The target was the hybrid sensory histidine kinase BarA from Methanothrix.

Target sequence: MPTRSKLNILLAEDNPVNQMTALIILKKLGYRADTANNGHEVLLALEDHPYDLVLMDIQMPEMDGIEATKIIRKRWPQGPKIIVVTAFDPEICRDLCYEVGADDFLNKPVKPEELDAAIERSMGEVFKAVS

Starting antibody Fv, numbered sequentially along each chain: VH: QITLKESGPTLVKPTQTLTLTCTVSGFSLTRRLVHWIRQPPGKALEWLGVISYSGKTFYNAAFMSRLTITKDNSKNQVVLTMNNMDPVDTATYYCARMRPGSLSLGYWGQGTLVTVSS VL: DIQMTQSPSSLSASVGDRVTITCKASQDVSFFLAWYQQKPGKAPKLLIYDRNKRQTGVPDRFSGSGYGTDFTFTISSLQPEDIATYFCQQMNGNRWTFGQGTKLEIK

The two are predicted to dock like this:
Amino acid sequence: MPTRSKLNILLAEDNPVNQMTALIILKKLGYRADTANNGHEVLLALEDHPYDLVLMDIQMPEMDGIEATKIIRKRWPQGPKIIVVTAFDPEICRDLCYEVGADDFLNKPVKPEELDAAIERSMGEVFKAVS
Amino acid sequence: QITLKESGPTLVKPTQTLTLTCTVSGFSLTRRLVHWIRQPPGKALEWLGVISYSGKTFYNAAFMSRLTITKDNSKNQVVLTMNNMDPVDTATYYCARMRPGSLSLGYWGQGTLVTVSS
Amino acid sequence: DIQMTQSPSSLSASVGDRVTITCKASQDVSFFLAWYQQKPGKAPKLLIYDRNKRQTGVPDRFSGSGYGTDFTFTISSLQPEDIATYFCQQMNGNRWTFGQGTKLEIK
């Protein structure tokens, strides 16, 4: 619980209902997150603060999550872990997401247990270092 | 060099089953999805379906009752099977692949015209 | 199902003209919109992907814009080789849906 609250998470989601739902799930799991409403806001946040993890929706206005992921990997090769969250079927989108530099992938609707497992898979070394 | 090429019969009788083969080169079917699209003469393109790297299929609902897409990774072949052909199914049939980094169809075969006629 | 409606269905323009074609989706397709050029007897050629990105080798007179349901394709200065039919296509929701096409002719 204390280790989870120290994790710097950025939630990129433009839909207010989806954003609130994800924040509620994260809080129940013991995490906290800052928010961004599009890929451009993600980039601004990363310039301003270090983050351990970005939960990246790919369907956002202005700058989508695919484009944001490409830019993050180019600008910050050792940057945050990126978990893509999307309504696309994994068989359609998974290889695209990894090709552009995502670390993991979640399908909507996001279940708390699946989100927690994905965070733990992506943050295993960070959890060890913080512990 | 990435290529896709459609092959199969150019004439099919009503009620018969159409089988078309897309032969691919320059990429692996274990890594890339292949789509089937058709275009009736003078009309719009119609997406038929896609087969994923693992063999999972997604079909246009209008065709799914008579459409099957399969593949053989070792032969670099993706096969379209369409049952109960009708004259309205007369079209040029294409296979295609998405460009890197997008879901847009960046690579197309040259197409094969299939005529359905008594 | 998501329907894609192009406007106009056909148009005629002079060399050097600015040409604009629109595409409207019946539902939000986010940025998942492509534009294709098709010449008679040939397969479609991808011009614009992800609403506004030019495919490699496509001249910069071709451009796209839009988000959600309303999209625009522009040829800034029409050339004789641009005679073709142009299609939009959405790829949101595990579906690939084409517009009906716009036939472009030179006066």

All structures and binding outcomes here were predicted by a computer model, and none was measured.

Round 1 swapped S30G in VL CDR-L1, and the design came out about level with the start in the prediction. VL Ser30 had rested against target Gln59, whereas glycine made no lasting contact, and VL Asn94 lost its contact with target Phe88. Neither contact seemed to contribute much. The starting Fv remained the working design.

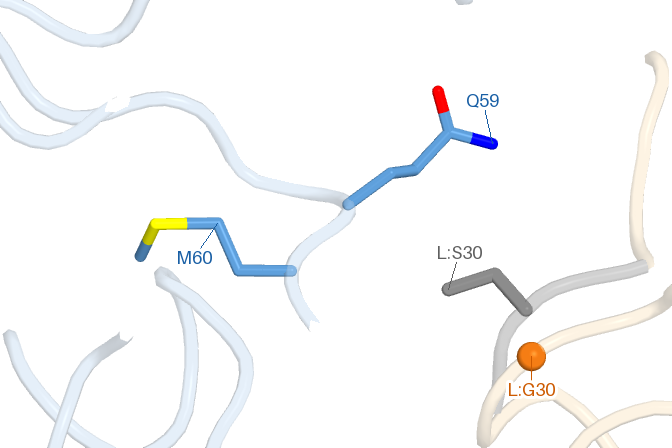
VL S30G near target Gln59 and Met60, with the old side chain in gray, the new one in orange and target residues in blue. In every panel, a dashed line is a polar contact in that particular model; the text counts only contacts that most of the models share.

Round 2 tried M98R in VH CDR-H3, which was predicted to bind better. The methionine had made no stable contact, but arginine formed salt bridges with target Asp95 and Glu99 and lay against Leu96 on the same helix. The VH Gly101 backbone also gained a hydrogen bond to target Lys70, and VH Leu103 reached target Ile92. A long, positive side chain probably suited this spot because it could reach both acids. The swap entered the working design.

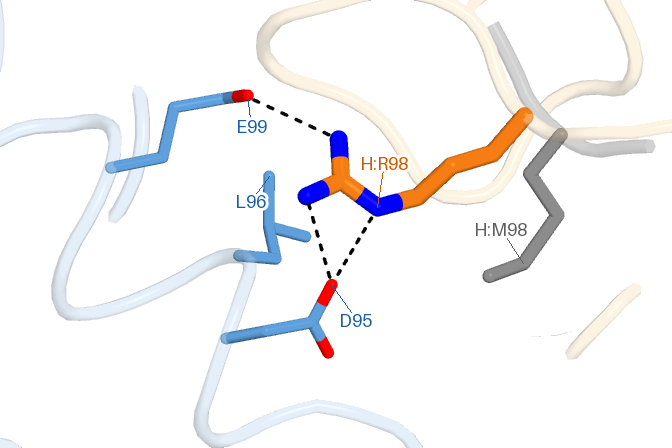
VH M98R with target Asp95, Leu96 and Glu99.

Round 3 combined VL S30D in CDR-L1 with VL N94L in CDR-L3 and came out far behind in the prediction. VL Asp30 added a hydrogen bond to target Gln59, and VL Leu94 settled against target Ile92, which the asparagine had only grazed. However, VH Leu103 left target Ile92, VL Tyr67 left target Met60, and VL Arg51 lost its hydrogen bond to the target Glu62 backbone. These losses may have outweighed the local gains, though neither swap could be blamed alone. Both were dropped.

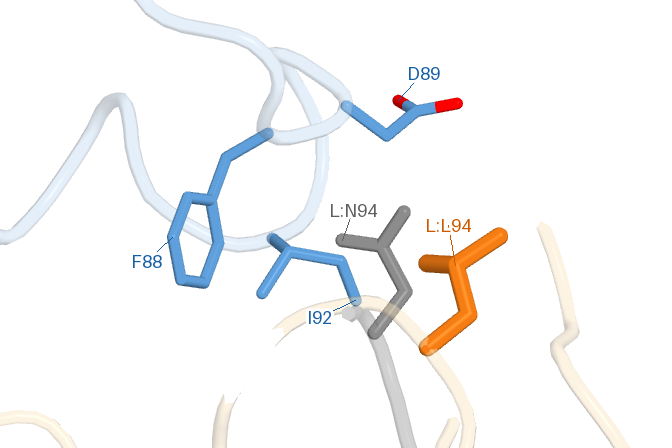
VL N94L with target Phe88, Asp89 and Ile92.

In round 4, VH R32Y in CDR-H1 and VH P100Y in CDR-H3 were together predicted to be helpful. VH position 32 traded its salt bridge with target Glu99 for a hydrogen bond. VH Tyr100 leaned on that glutamate and hydrogen-bonded to its backbone, where proline had hardly reached it. Elsewhere, VH Tyr53 met target Asp95, and VH Lys56 lost its salt bridge to target Asp89. With VH Arg98 already pairing with the glutamate, tyrosines around it may have been more useful than another charge. Both swaps were kept, their separate contributions unknown.

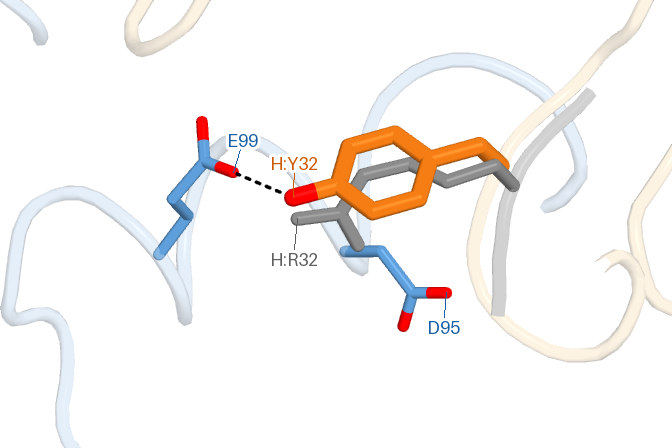
VH R32Y with target Asp95 and Glu99.

Round 5 introduced F32L in VL CDR-L1 and came out ahead in the prediction. Leucine touched target Gln59 and Phe88, just as phenylalanine had. The difference lay in its neighbours, since VL Ser30 and Phe31 now both met target Gln59. The smaller hydrophobic side chain may have let the loop sit closer, even though VL Asp50 ended up near the like charge of target Asp64. The swap was carried forward.

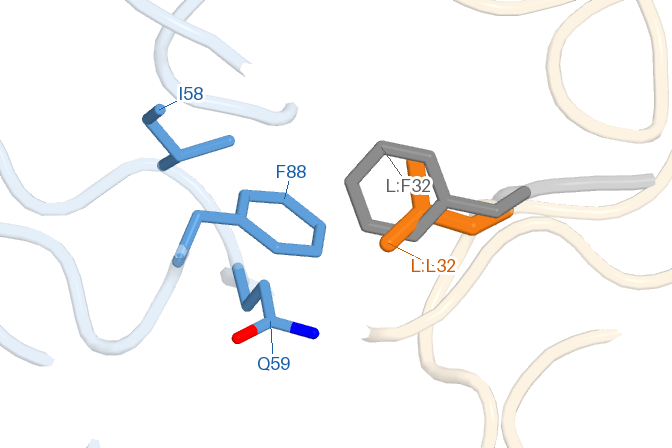
VL F32L with target Ile58, Gln59 and Phe88.

Round 6, S54A in VH CDR-H2, was predicted to be harmless but no improvement. Serine had hydrogen-bonded to target Glu91, and alanine still did so through its backbone, so the hydroxyl appeared dispensable. New contacts from VL Asn94 to the target Asp89 backbone and from VL Trp96 to target Ile92 brought no evident benefit. The working design kept the serine.

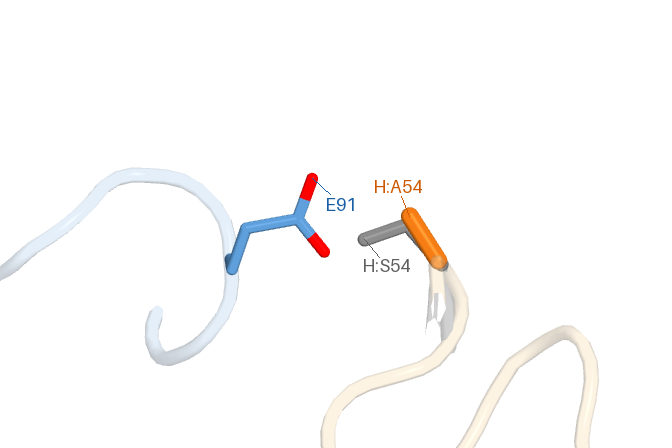
VH S54A with target Glu91.

Round 7 paired VH L33R in CDR-H1 with VH S52T in CDR-H2, and the result was less likely to bind, by the model. Threonine reproduced serine's hydrogen bond and packing with target Glu91. Arginine kept leucine's contact with target Ile92 and added a hydrogen bond to its backbone. The contacts did not explain the decline. Burying a charge beside a hydrophobic residue could have been costly, as could crowding from the branched threonine. Neither swap was kept.

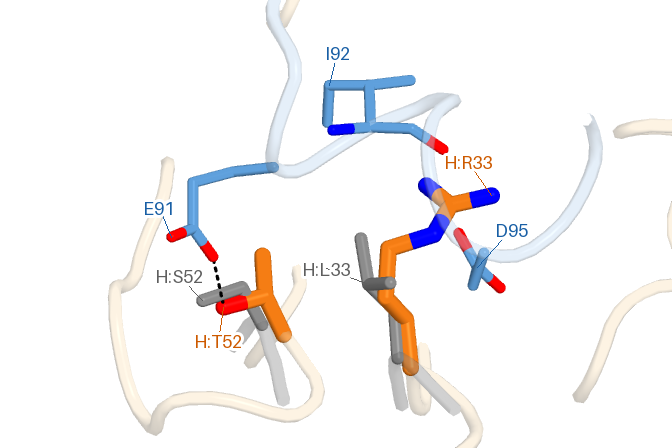
VH L33R and S52T with target Glu91, Ile92 and Asp95.

Round 8 made the swaps VH G101W in CDR-H3 and VL M91Y in CDR-L3, giving a design predicted to bind worse. Glycine's backbone had hydrogen-bonded to target Lys70 and Glu99. Tryptophan spread over those residues and target Val100 but lost the bond to the lysine. VL position 91 stayed at the fringe of target Phe88 with either side chain. Extra bulk may have been a poor trade for the backbone bond, although the tyrosine could also have contributed. The pair was set aside.

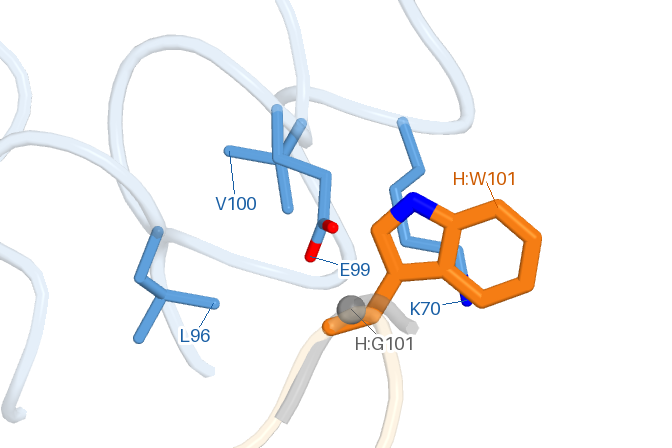
VH G101W with target Lys70, Leu96, Glu99 and Val100.

Round 9, with VH R31G in CDR-H1 and VL S30P in CDR-L1, fell behind the working design in the prediction. VH position 31 only brushed target Asp95 before and after, and proline preserved serine's contact with target Gln59. However, VL Leu32 lost that glutamine, and VL Arg51 lost its bond to the target Glu62 backbone. Glycine loosens a backbone and proline restricts it, so either might have shifted a loop. Both were discarded.

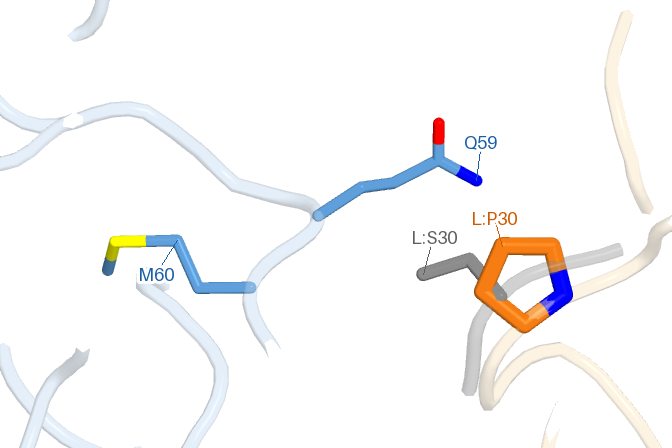
VL S30P with target Gln59 and Met60.

Round 10 tested F31R alone in VL CDR-L1, and it was predicted to bind far worse. Phenylalanine had covered target Ile58, Gln59 and Asp64. Arginine formed a salt bridge with the aspartate but gave up the isoleucine and glutamine, and VL Ser30 and Leu32 also came away from target Gln59. The ring apparently helped seat the whole loop in a way that a charge pair could not replace. Phenylalanine stayed.

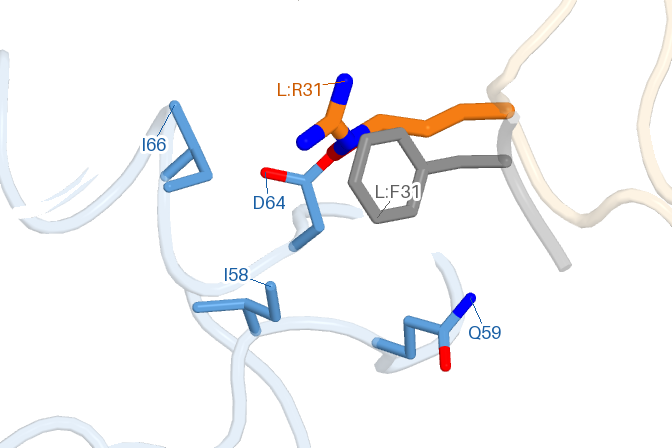
VL F31R with target Ile58, Gln59, Asp64 and Ile66.

In round 11, R31Q in VH CDR-H1 left predicted binding about the same. Glutamine, like arginine, made only glancing contact with target Asp95, which suggested that the positive charge had been doing little there. The working design was unchanged.

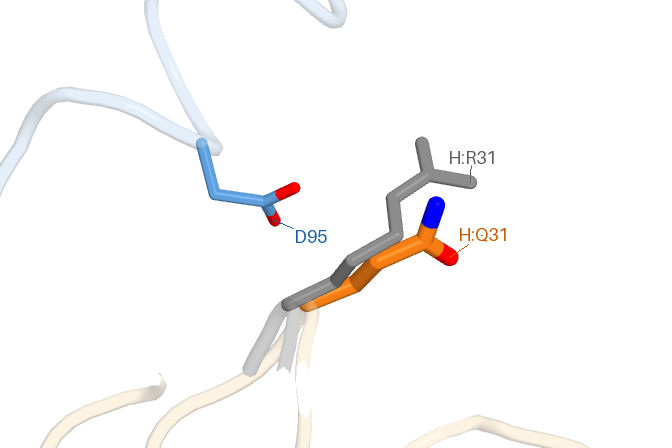
VH R31Q with target Asp95.

Round 12 joined VL F31Y in CDR-L1 to VL N94L in CDR-L3, a combination predicted to be harmful. Tyrosine retained the ring's contacts with target Ile58, Gln59 and Asp64. Leucine pressed against target Asp89 and Ile92, where asparagine had scarcely engaged. These contacts offered no clear reason for the loss. N94L had also been part of the setback in round 3, which made it a suspect, but a cost from the tyrosine hydroxyl could not be excluded. Neither swap was adopted.

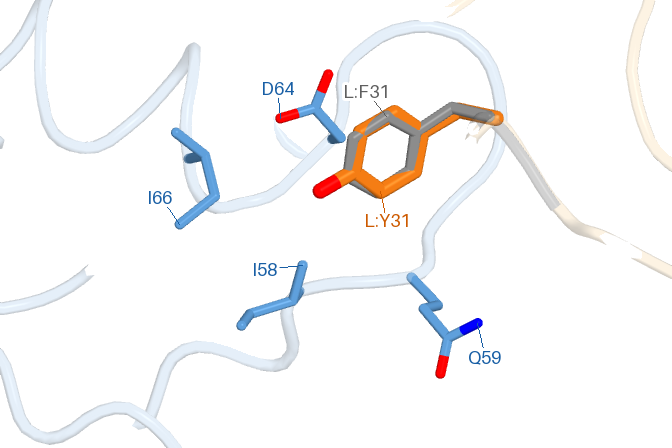
VL F31Y with target Ile58, Gln59, Asp64 and Ile66.

Round 13 tried R31K in VH CDR-H1, which was about as likely to bind as the working design, by the model. Lysine kept the charge and, like arginine, only skimmed target Asp95. Together with the glutamine result, this suggested a peripheral position that accepted different long polar side chains. Arginine was retained.

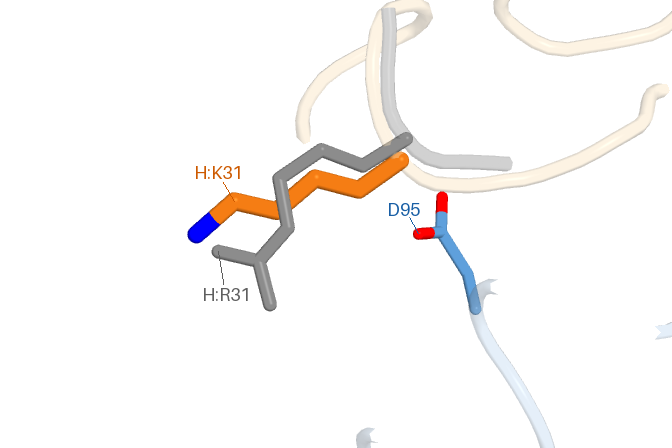
VH R31K with target Asp95.

Round 14 swapped W96F in VL CDR-L3 and roughly tied with the working design in the prediction. Phenylalanine sat against target Ile92 more fully than tryptophan had. That residue was already contacted by VH Leu33, Phe58 and Leu103, so further cover may have had little to add. The swap was not taken up.

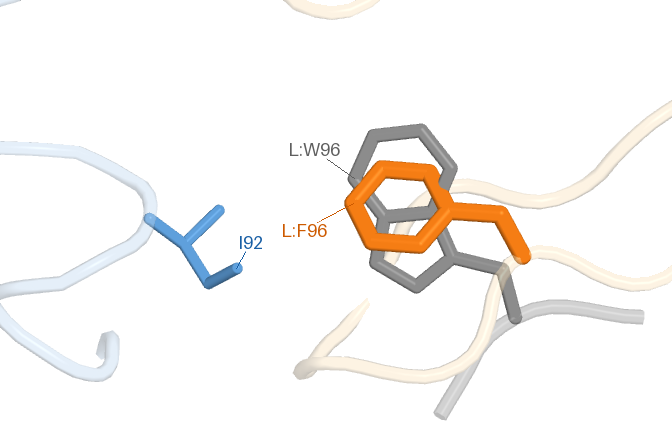
VL W96F with target Ile92.

In round 15, R51N in VL CDR-L2 was predicted to be neutral. Asparagine lost arginine's hydrogen bond to the target Glu62 backbone and found no regular partner, while VL Asp50 no longer lay close to target Asp64. Either the bond mattered little or relief of that repulsion offset its loss. The working design kept VL Arg51.

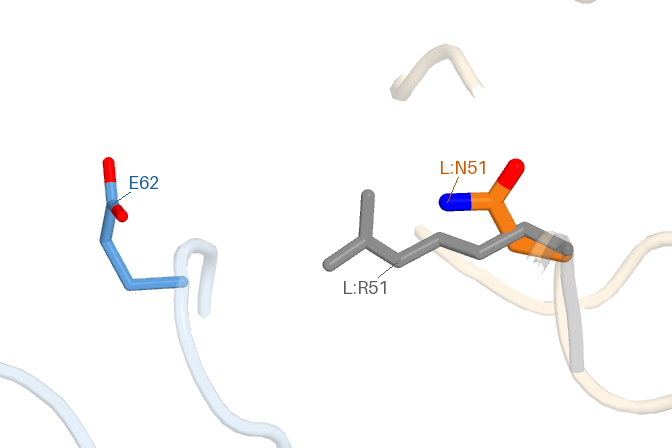
VL R51N with target Glu62.

Round 16 combined VH F58I in CDR-H2 with VL F31W in CDR-L1, and the design was far less likely to bind, by the model. VH Phe58 had spanned target Asp89, Glu91 and Ile92, but isoleucine reached only the last of these. Tryptophan maintained the contacts of VL Phe31, yet VL Ser30 and Leu32 lost target Gln59, and VL Lys53 lost a salt bridge to target Asp64. Reduced coverage in VH, crowding by the larger ring in VL, or both could have been responsible. Both swaps were dropped.

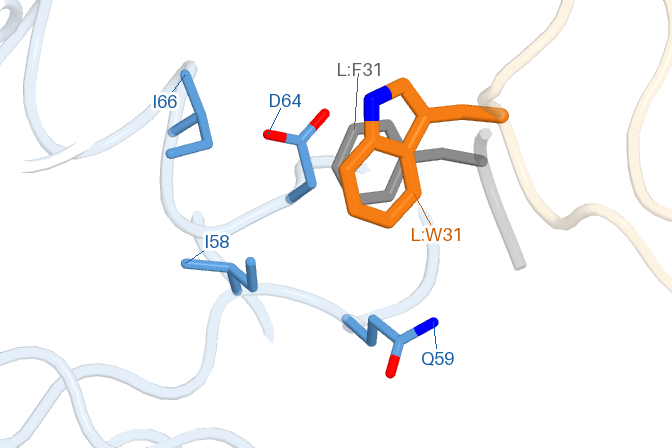
VL F31W with target Ile58, Gln59, Asp64 and Ile66.

Round 17 placed Y100A and S102F in VH CDR-H3 and came out far behind in the prediction. Alanine hardly reached target Glu99, against which the tyrosine had lain. Phenylalanine made only marginal contact with target Lys70 and Leu96, little more than serine had. VH Leu103 also slipped off target Ile92, and VL Arg51 lost its bond to the target Glu62 backbone. Removal of the tyrosine was a plausible cause, but it was not separated from the added bulk nearby. Neither swap was kept.

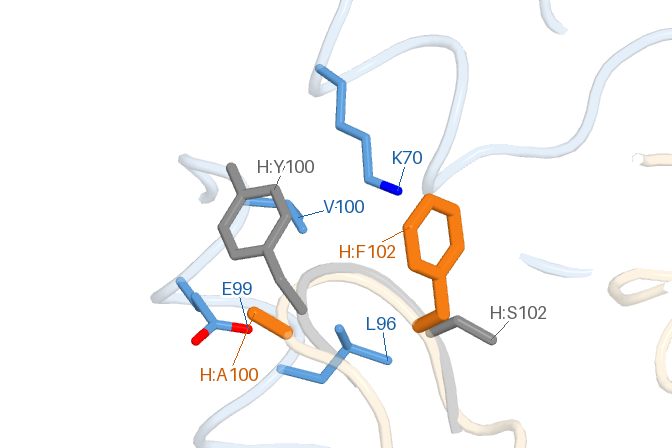
VH Y100A and S102F with target Lys70, Leu96, Glu99 and Val100.

The best design overall was the working design from round 5, which carried VH R32Y, M98R and P100Y with VL F32L. It was predicted to bind far better than the start, and its modelled interface was a confident one.

Final sequence: VH: QITLKESGPTLVKPTQTLTLTCTVSGFSLTRYLVHWIRQPPGKALEWLGVISYSGKTFYNAAFMSRLTITKDNSKNQVVLTMNNMDPVDTATYYCARRRYGSLSLGYWGQGTLVTVSS VL: DIQMTQSPSSLSASVGDRVTITCKASQDVSFLLAWYQQKPGKAPKLLIYDRNKRQTGVPDRFSGSGYGTDFTFTISSLQPEDIATYFCQQMNGNRWTFGQGTKLEIK

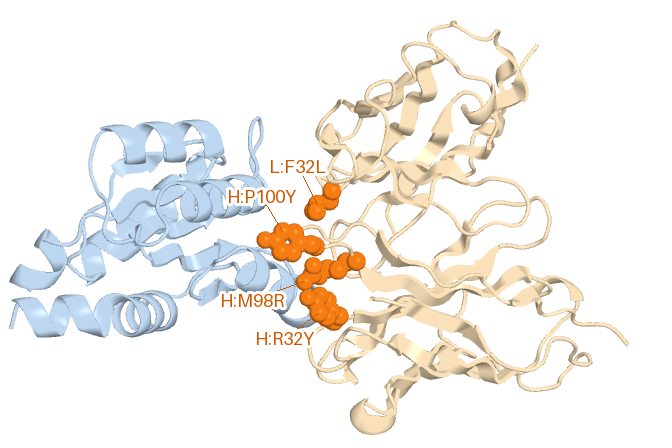
The whole final complex, with the target in pale blue, the binder in pale orange and side chains that differ from the start as orange spheres.

Against this target, the predictions favored a binder that met the acidic helix with arginine at VH 98, bridging target Asp95 and Glu99. They also favored tyrosines at VH 32 and 100, tested as a pair, around target Glu99. Glycine at VH 101 supplied backbone hydrogen bonds, hydrophobic VH Leu33, Phe58 and Leu103 covered target Ile92, and small residues at VH 52 and 54 hydrogen-bonded to target Glu91. On the target loop around Gln59, the preferred arrangement was phenylalanine at VL 31 beside the smaller leucine at VL 32.

The clearest thing to avoid was trading the VL Phe31 ring for arginine, even with a salt bridge on offer. Paired swaps argued less directly against a charge at VH 33, smaller side chains at VH 58 or 100, bulk at VH 101 or 102, and leucine at VL 94. The single swaps tried at VH 31 and 54 and at VL 30, 51 and 96 made little predicted difference, so those positions appeared to offer the most freedom.